The binder covers a surface of the bacterial SsrA-binding protein where exposed hydrophobic side chains, mostly on loops, lie among lysines and arginines from the surrounding loops, strands and a helix.

Target sequence: MSKNRKALHDYTVDETVEAGIMLAGSEVKSIRAGRVQLKDAYAMIDDRGECFLHQLHVTEYPNATHFQHAPLRTRKLLLHKEELERLARKVSEKGYTLIPLELYLKNRRIKVKLGLCRGKREYDKRETIKARDEDRDRRRGES

Starting design, a 72-residue helical minibinder: QPETRKERIERLAREYVEYFKKNEPDVYEAVKEIAEALKEQGGEESFRRDFSHLSDEDFETYLRIVKIIANQ

Predicted complex (target, then binder):
Amino acid sequence: MSKNRKALHDYTVDETVEAGIMLAGSEVKSIRAGRVQLKDAYAMIDDRGECFLHQLHVTEYPNATHFQHAPLRTRKLLLHKEELERLARKVSEKGYTLIPLELYLKNRRIKVKLGLCRGKREYDKRETIKARDEDRDRRRGES
Amino acid sequence: QPETRKERIERLAREYVEYFKKNEPDVYEAVKEIAEALKEQGGEESFRRDFSHLSDEDFETYLRIVKIIANQ
């Protein structure tokens, strides 16, 4: 299980939904080993109504077979049609962002807790946090 | 008789299915989830895009794995 501590710090979470995620086998192995970073990841719903997770970093799995993954590839999230339609309407509202809050196991499958989020103070803290938190999140405690 | 490309892909795909099923059940389950999603929602074209880093043969093999598992 992996949690997005940056997102829980930066955002107010109005709602969560559970999504599946399309993974290569090497990604499953890396995520179960904890070799995943959620801090910069976000999701978007496209014009076809499909949801994609961007900037999820999954470290390459050592000695992977033919199907080794690119660490930052875009990944399709698996949600029910009704959930996609509802989230698409809500995300069209100003100030909302879909953020992966947690990866966890359910019935042997990796699931994403996807949050419908707003910035905590509704003014543009996102610009400032983006510039400063990359260094801090990358190396917790520089010494 | 030498093995054609299609025969190689089929053979490798079936070997991977049995290997995952026996030795890597978490991977098998992840591929099964993909198979279910494609059956319910379609989106095979976006599937190629999701795995655009794979060579054509590797992708064809992976897609064949998914389809074999979908029929089990």
């Amino acid at each position: 299980m992996s949690k997005n501590r940056k997102a829980l710090h930066d955002y107010t979470v109005d709602e969560t939904v559970e999504a599946g995620i399309m993974l290569a086998g090497s990604e499953v192995k890396s995520i179960r080993a904890g070799r995943v970073q959620l801090k910069d990841a976000y999701a978007m719903i496209d014009d076809r109504g499909e949801c994609f997770l961007h900037q999820l970093h999954v470290t390459e799995y050592p000695n992977a077979t033919h199907f080794q993954h690119a660490p930052l590839r875009t990944r399709k999230l698996l949600l029910h049609k009704e959930e996609l339609e509802r989230l698409a309407r809500k995300v069209s509202e100003k100030g909302y962002t879909l953020i992966p809050l947690e990866l966890y196991l359910k019935n042997r499958r990796i699931k994403v807790k996807l949050g419908l989020c707003r910035g905590k103070r509704e003014y543009d803290k996102r610009e400032t946090i983006k510039a400063r938190d990359e260094d801090r999140d990358r190396r917790r405690g520089e010494s | 008789q030498p093995e054609t490309r299609k025969e190689r892909i089929e053979r490798l795909a079936r070997e991977y299915v049995e290997y995952f099923k026996k030795n890597e059940p978490d991977v098998y389950e992840a591929v099964k989830e993909i198979a279910e999603a494609l059956k319910e929602q379609g989106g095979e074209e976006s599937f190629r895009r999701d795995f655009s880093h794979l060579s054509d043969e590797d992708f064809e093999t992976y897609l064949r794995i998914v389809k074999i598992i979908a029929n089990q």

Binder helix 2 runs past target K29, R32, R108, R109 and K111 and reaches L78. Helices 2 and 3 meet over target M22, while helices 1 and 4 flank target F67. All structures described here, and all gains and losses in binding, are computational estimates rather than measurements. Each variant is compared with its parent, the best design up to that point, and every mutation is in the binder.

## Variant 1: A30I/Y62W

The A30I/Y62W change seems to hurt predicted binding severely. In the parent, binder A30 only grazes target V28, while binder Y62 rests against target F67 and hydrogen-bonds to the backbone of target L23. The variant has no reliable bound model. Tryptophan lacks the tyrosine hydroxyl and both replacements add bulk, so a lost hydrogen bond or crowding could be responsible.

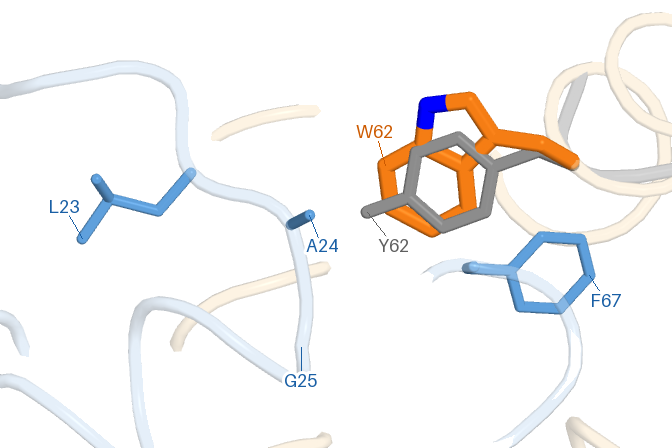
Y62W laid onto the parent's pose near target L23, A24, G25 and F67, with the old side chain gray, the new one orange and target residues blue. In every panel, a dashed line is a polar contact in that particular model; only those that persist from model to model count as bonds in the text.

## Variant 2: V27A/Y62H

Under V27A/Y62H, predicted affinity for the target drops sharply. Binder V27 normally lies against G25 and K29 of the target helix, and alanine would cover less of that surface. Histidine at binder position 62 is shorter than tyrosine and may not reach the target L23 backbone. Both explanations are inferences, since the variant cannot be placed with confidence.

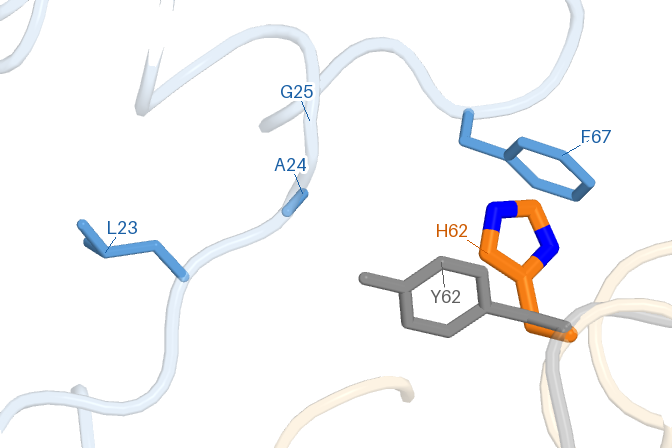
Y62H laid onto the parent's pose, with target L23, A24, G25 and F67.

## Variant 3: D26N/L38I

In our computational screen, D26N/L38I is predicted to weaken binding greatly. Binder D26 forms salt bridges with target R32 and R108, and binder L38 contacts target M22. Asparagine keeps roughly the shape of aspartate but removes its charge, while isoleucine moves a branch closer to the helix backbone. No dependable complex emerges to show which of these modest changes matters.

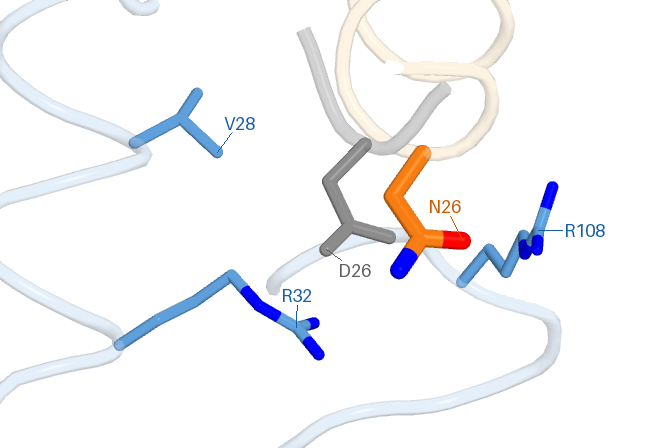
D26N superimposed on the parent's pose beside target V28, R32 and R108.

## Variant 4: E29Y/D58L

The expected effect of E29Y/D58L on affinity is strongly detrimental. In the parent, binder E29 lies along target R108 and pairs with target R109, and binder D58 touches target F67. Leucine might seem a good neighbor for that ring, but tyrosine at position 29 cannot keep the salt bridge. The variant's placement is uncertain, and the loss of negative charge near a basic surface is one possible cause.

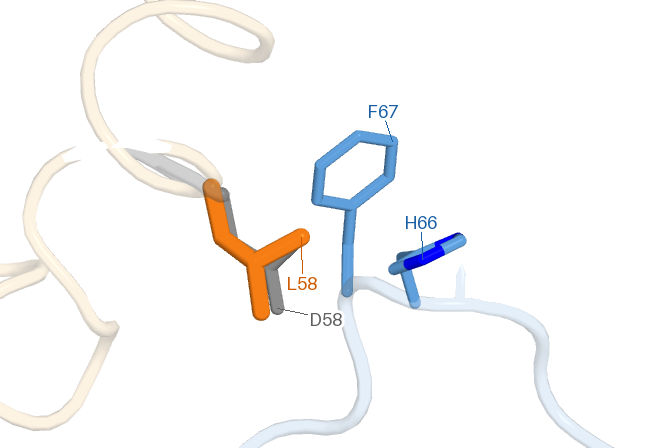
D58L laid onto the parent's pose next to target H66 and F67.

## Variant 5: L54M/I69L

The L54M/I69L change seems to help predicted binding, and the variant becomes the parent. Binder residue 54, in the loop between helices 3 and 4, contacts target F67 as either leucine or methionine. Residue 69 on helix 4 has no lasting contact with the target in either form, and binder F51 loses its contact with target A24.

The contacts do not explain the gain. Flexible methionine may fit the ring better, or leucine may stabilize helix 4.

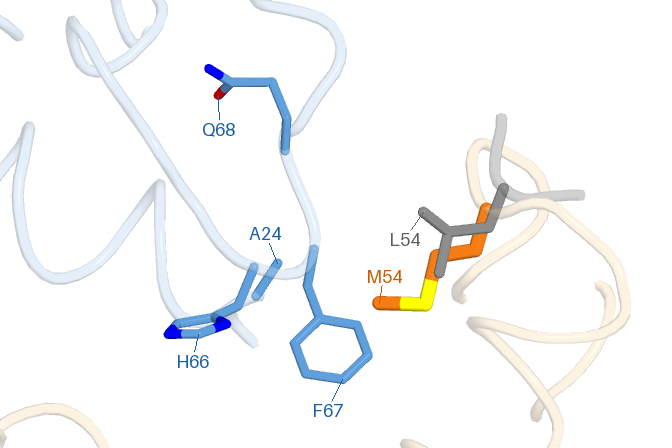
L54M with target A24, H66, F67 and Q68.

## Variant 6: D26Q/F47L

Under D26Q/F47L, computed affinity falls steeply. In this parent, binder D26 forms a salt bridge with target R32, and binder F47 on helix 3 sits against target M22. Glutamine is neutral and longer than aspartate, and leucine offers methionine less surface than an aromatic ring does. Either could explain why the variant finds no convincing position on the target.

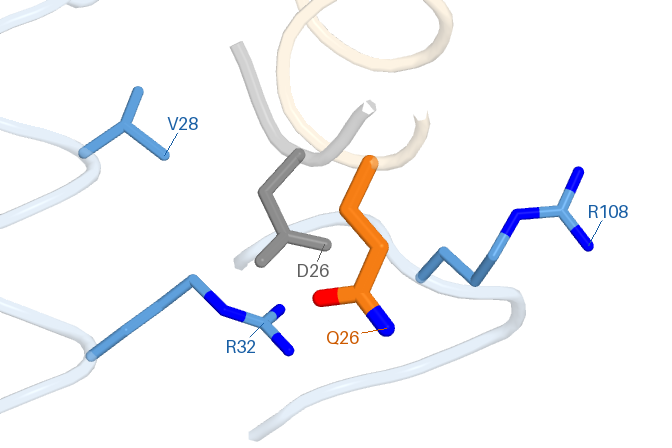
D26Q superimposed on the parent's pose near target V28, R32 and R108.

## Variant 7: I34N/R49Y

The screen predicts that I34N/R49Y weakens binding greatly. Binder I34 makes a hydrophobic contact with target M22, for which polar asparagine is a poor substitute. Binder R49 sits near the like charge of target R48 but also pairs with target E50, so tyrosine would remove an attraction along with a repulsion. Without a trustworthy model of the variant, these remain possible reasons only.

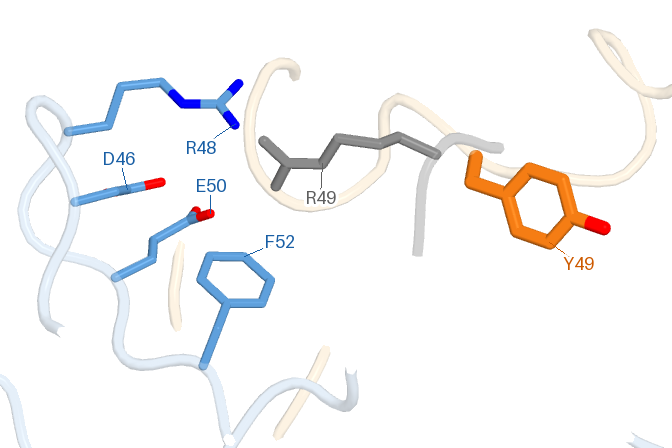
R49Y laid onto the parent's pose among target D46, R48, E50 and F52.

## Variant 8: E29A/E33Q

The predicted effect of E29A/E33Q on affinity is detrimental. Binder A29 still touches target R108 but gives up the salt bridge to R109. Binder Q33 stays against target L78 and R109, with a hydrogen bond replacing the salt bridge to K111. Binder R49 also no longer sits close to the like charge of target R48.

Because the packing survives while the ion pairs disappear, the result suggests that negative charge on this stretch of helix 2 matters. It does not separate the two positions.

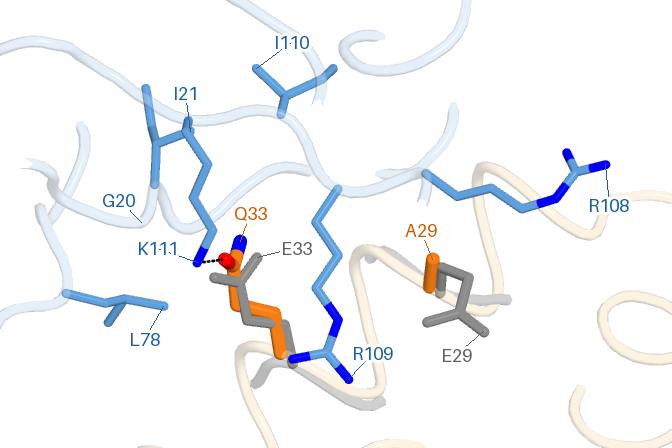
E29A/E33Q with target L78, R108, R109, K111 and their neighbors.

## Variant 9: I34F/E36L

The I34F/E36L change seems to hurt badly in the prediction. On helix 2 of the parent, I34 contacts target M22 and E36 forms a salt bridge with target R109. Phenylalanine is still hydrophobic but may be too large for the space, and leucine cannot pair with arginine. The variant yields no well-defined complex in which to check either idea.

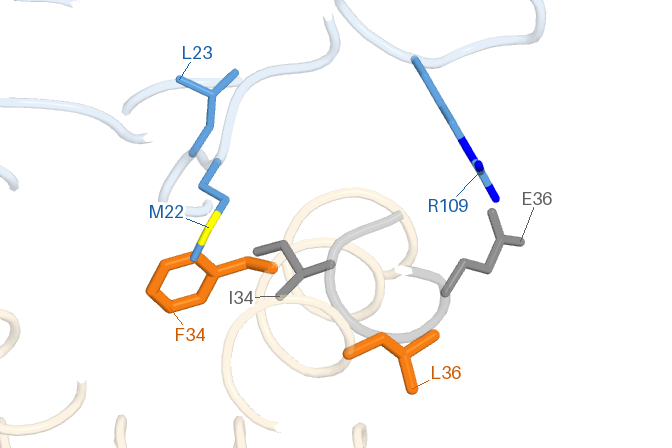
I34F/E36L beside target M22, L23 and R109.

## Variant 10: E29R/E33W

Under E29R/E33W, modelled affinity goes down by a wide margin. The parent's glutamates pair with target R109 and K111, respectively. Arginine at binder position 29 would bring positive charge up to the target's arginines, and tryptophan at 33 would put a bulky neutral ring in place of an ion pair. No binding arrangement is predicted with confidence, which is consistent with a need for acidic residues here.

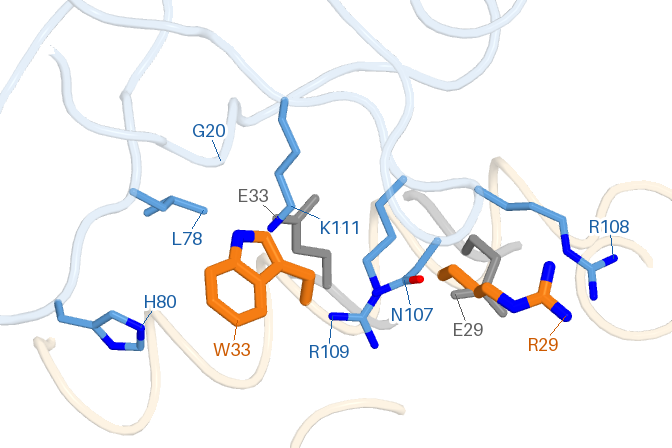
E29R/E33W with target residues including L78, R108, R109 and K111.

## Variant 11: Y19M/E33G

In the computational screen, Y19M/E33G is predicted to bind far more weakly. Binder Y19 on helix 1 leans on target H66, and methionine would remove its ring. Glycine at binder position 33 deletes the side chain that contacts target L78, R109 and K111, and it also tends to destabilize helices. The bound geometry is unresolved, so any of these losses may contribute.

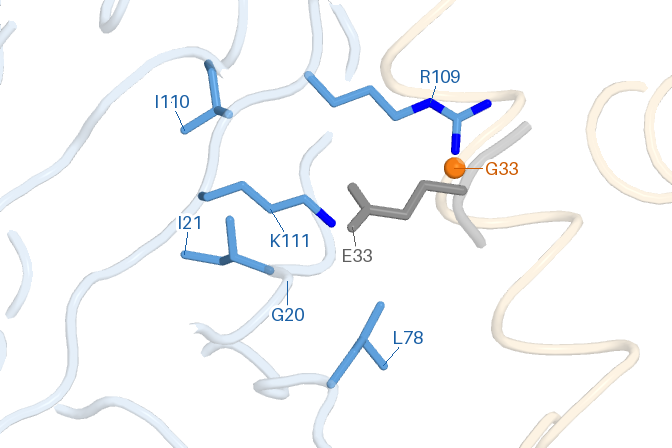
E33G near target G20, I21, L78, R109, I110 and K111.

## Variant 12: G43I/D50Q

The expected effect of G43I/D50Q on affinity is beneficial, and both mutations join L54M/I69L in the parent. On binder helix 3, G43 has no steady contact with the target, whereas I43 reaches target M22. Binder Q50 keeps the aspartate's contact with target M22 and its backbone hydrogen bond to target R73. It adds contact with target R75 and K76, further hydrogen bonding to R73, and hydrogen bonds to the backbone of T74 and K76.

Nearby, binder S46 gains a hydrogen bond to target E50 and contact with target K76. Binder F51 now meets target L23, while binder H53 loses touch with target R73. A closer fit of helix 3 plausibly underlies the gain, and replacing glycine may also steady the helix, but neither mutation is tested alone.

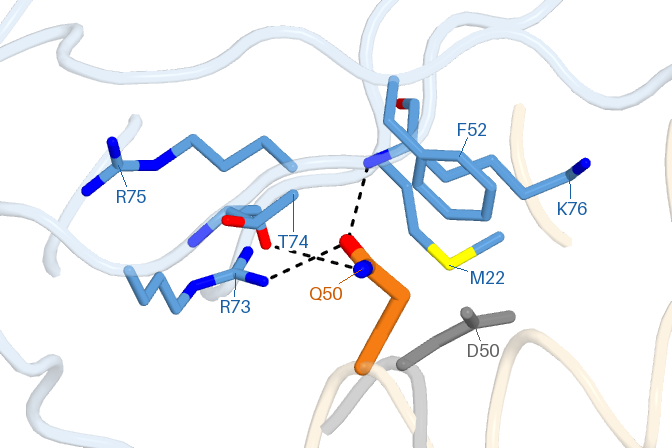
D50Q with target M22, F52, R73, T74, R75 and K76.

## Variant 13: Q41W/I43V

The Q41W/I43V change seems to do serious harm to predicted binding. Binder Q41 only brushes target L79, whereas W41 lies across target L78, L79 and H80. At binder position 43, the shorter valine contacts target K76 instead of M22. Binder Y16 gains a hydrogen bond to target H66, but binder S46 and Y62 lose contact with target K76 and A24, respectively.

The tryptophan's larger footprint therefore does not yield a better design. It may shift the binder, or valine may leave target M22 less well covered.

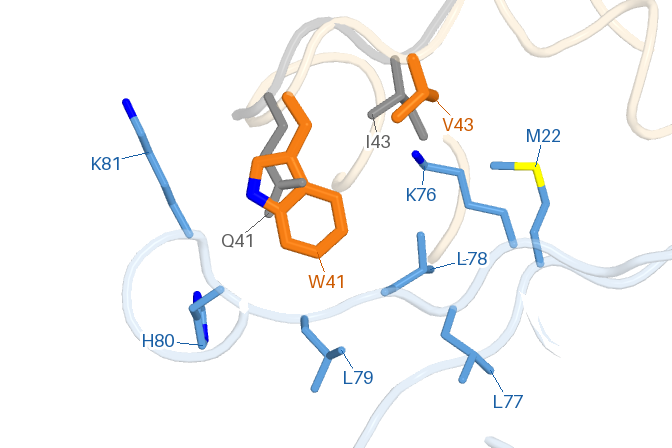
Q41W/I43V with target residues including M22, K76, L78, L79 and H80.

## Variant 14: Q50A/F59L

Under Q50A/F59L, predicted affinity goes up, and this variant becomes the parent. Binder A50 retains the backbone hydrogen bond to target R73 but none of the glutamine's other contacts. Residue 59 on helix 4 has no persistent target contact before or after. Binder P25 and I43 lose contact with target R108 and M22, respectively, and binder S46 loses its hydrogen bond to target E50.

These losses do not account for an improvement. Alanine may favor helix 3, or L59 may improve the binder's own packing. In either case, the glutamine side chain appears dispensable in this setting.

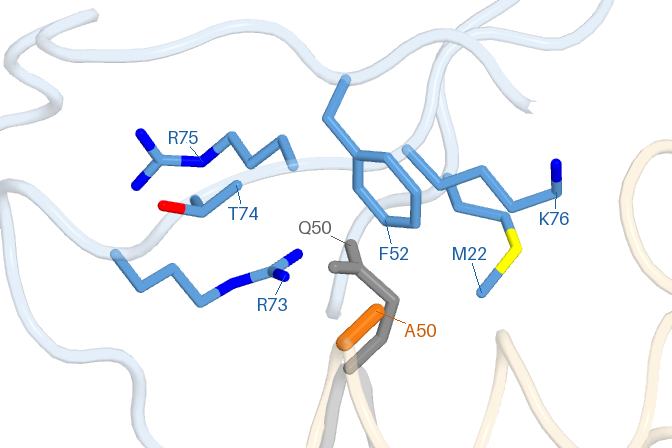
Q50A beside target M22, F52, R73, T74, R75 and K76.

## Variant 15: E36A/F47Y

Our screen predicts much weaker binding for E36A/F47Y. Alanine at binder position 36 removes the carboxylate that pairs with target R109. Tyrosine at 47 adds a hydroxyl to the ring that meets target M22, which could be costly if it is buried without a partner. The modelled complex is too uncertain to distinguish these causes.

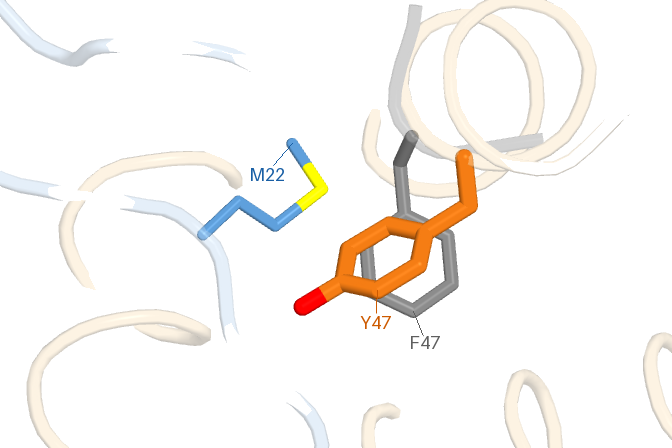
F47Y next to target M22.

## Variant 16: E36R/A50F

The computed effect of E36R/A50F on affinity is strongly detrimental. Arginine reverses the charge of binder E36, which faces target R109. Binder A50 bonds to target R73 through its backbone, which phenylalanine could also do, but the rigid ring may crowd a site that accepts aspartate, glutamine and alanine. No reliable bound structure is available to confirm repulsion or crowding.

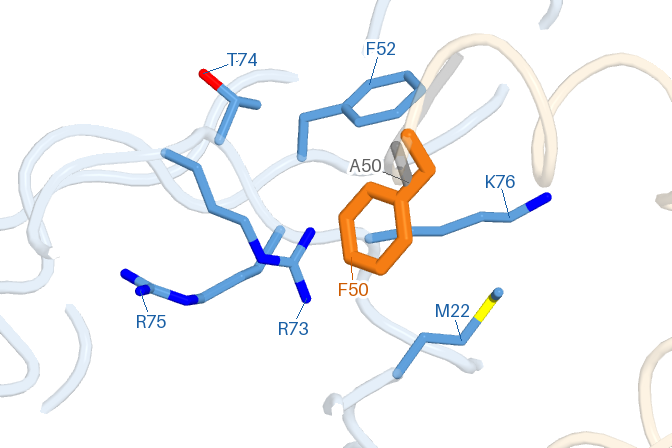
A50F with target M22, F52, R73, T74, R75 and K76.

## The resulting design

The best design overall is variant 14, which is predicted to bind far better than the start and has a confidently modelled interface. Relative to the starting sequence, it carries G43I/D50A/L54M/F59L/I69L.

Final sequence: QPETRKERIERLAREYVEYFKKNEPDVYEAVKEIAEALKEQGIEESFRRAFSHMSDEDLETYLRIVKILANQ

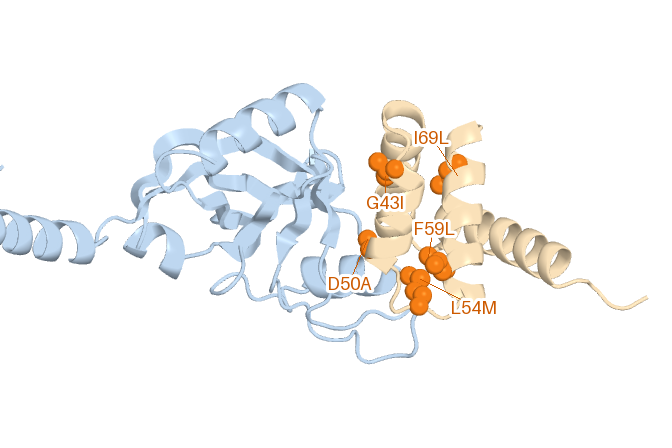
The whole final complex, with the target pale blue, the binder pale orange and the side chains that differ from the start shown as orange spheres.

## What the target wants from a binder

The predictions favor an acidic face on and just before helix 2. Binder E24 pairs with target K29, D26 with target R32 and R108, E29 and E36 with target R109, and E33 with target K111. Every variant that removes the charge at 26, 29, 33 or 36 fares worse, although each carries two mutations, so the evidence for any one position is indirect.

They also favor closely fitted hydrophobic side chains around target M22 and F67. Binder I34, F47 and F51 cover the methionine. Binder Y16, F20, M54, Y62 and I65 surround the phenylalanine together with D58 and T61, and Y62 also hydrogen-bonds to the target L23 backbone. On helix 3, the preferred design has isoleucine at 43, against target K76, and alanine at 50, where the backbone supplies the bond to target R73.

The predictions argue against neutralizing or reversing the acidic face, adding polar groups at binder positions 34 and 47, and replacing Y62. They also discourage new aromatic bulk at 29, 33, 34, 41 or 50, even where it appears to add contact with the target.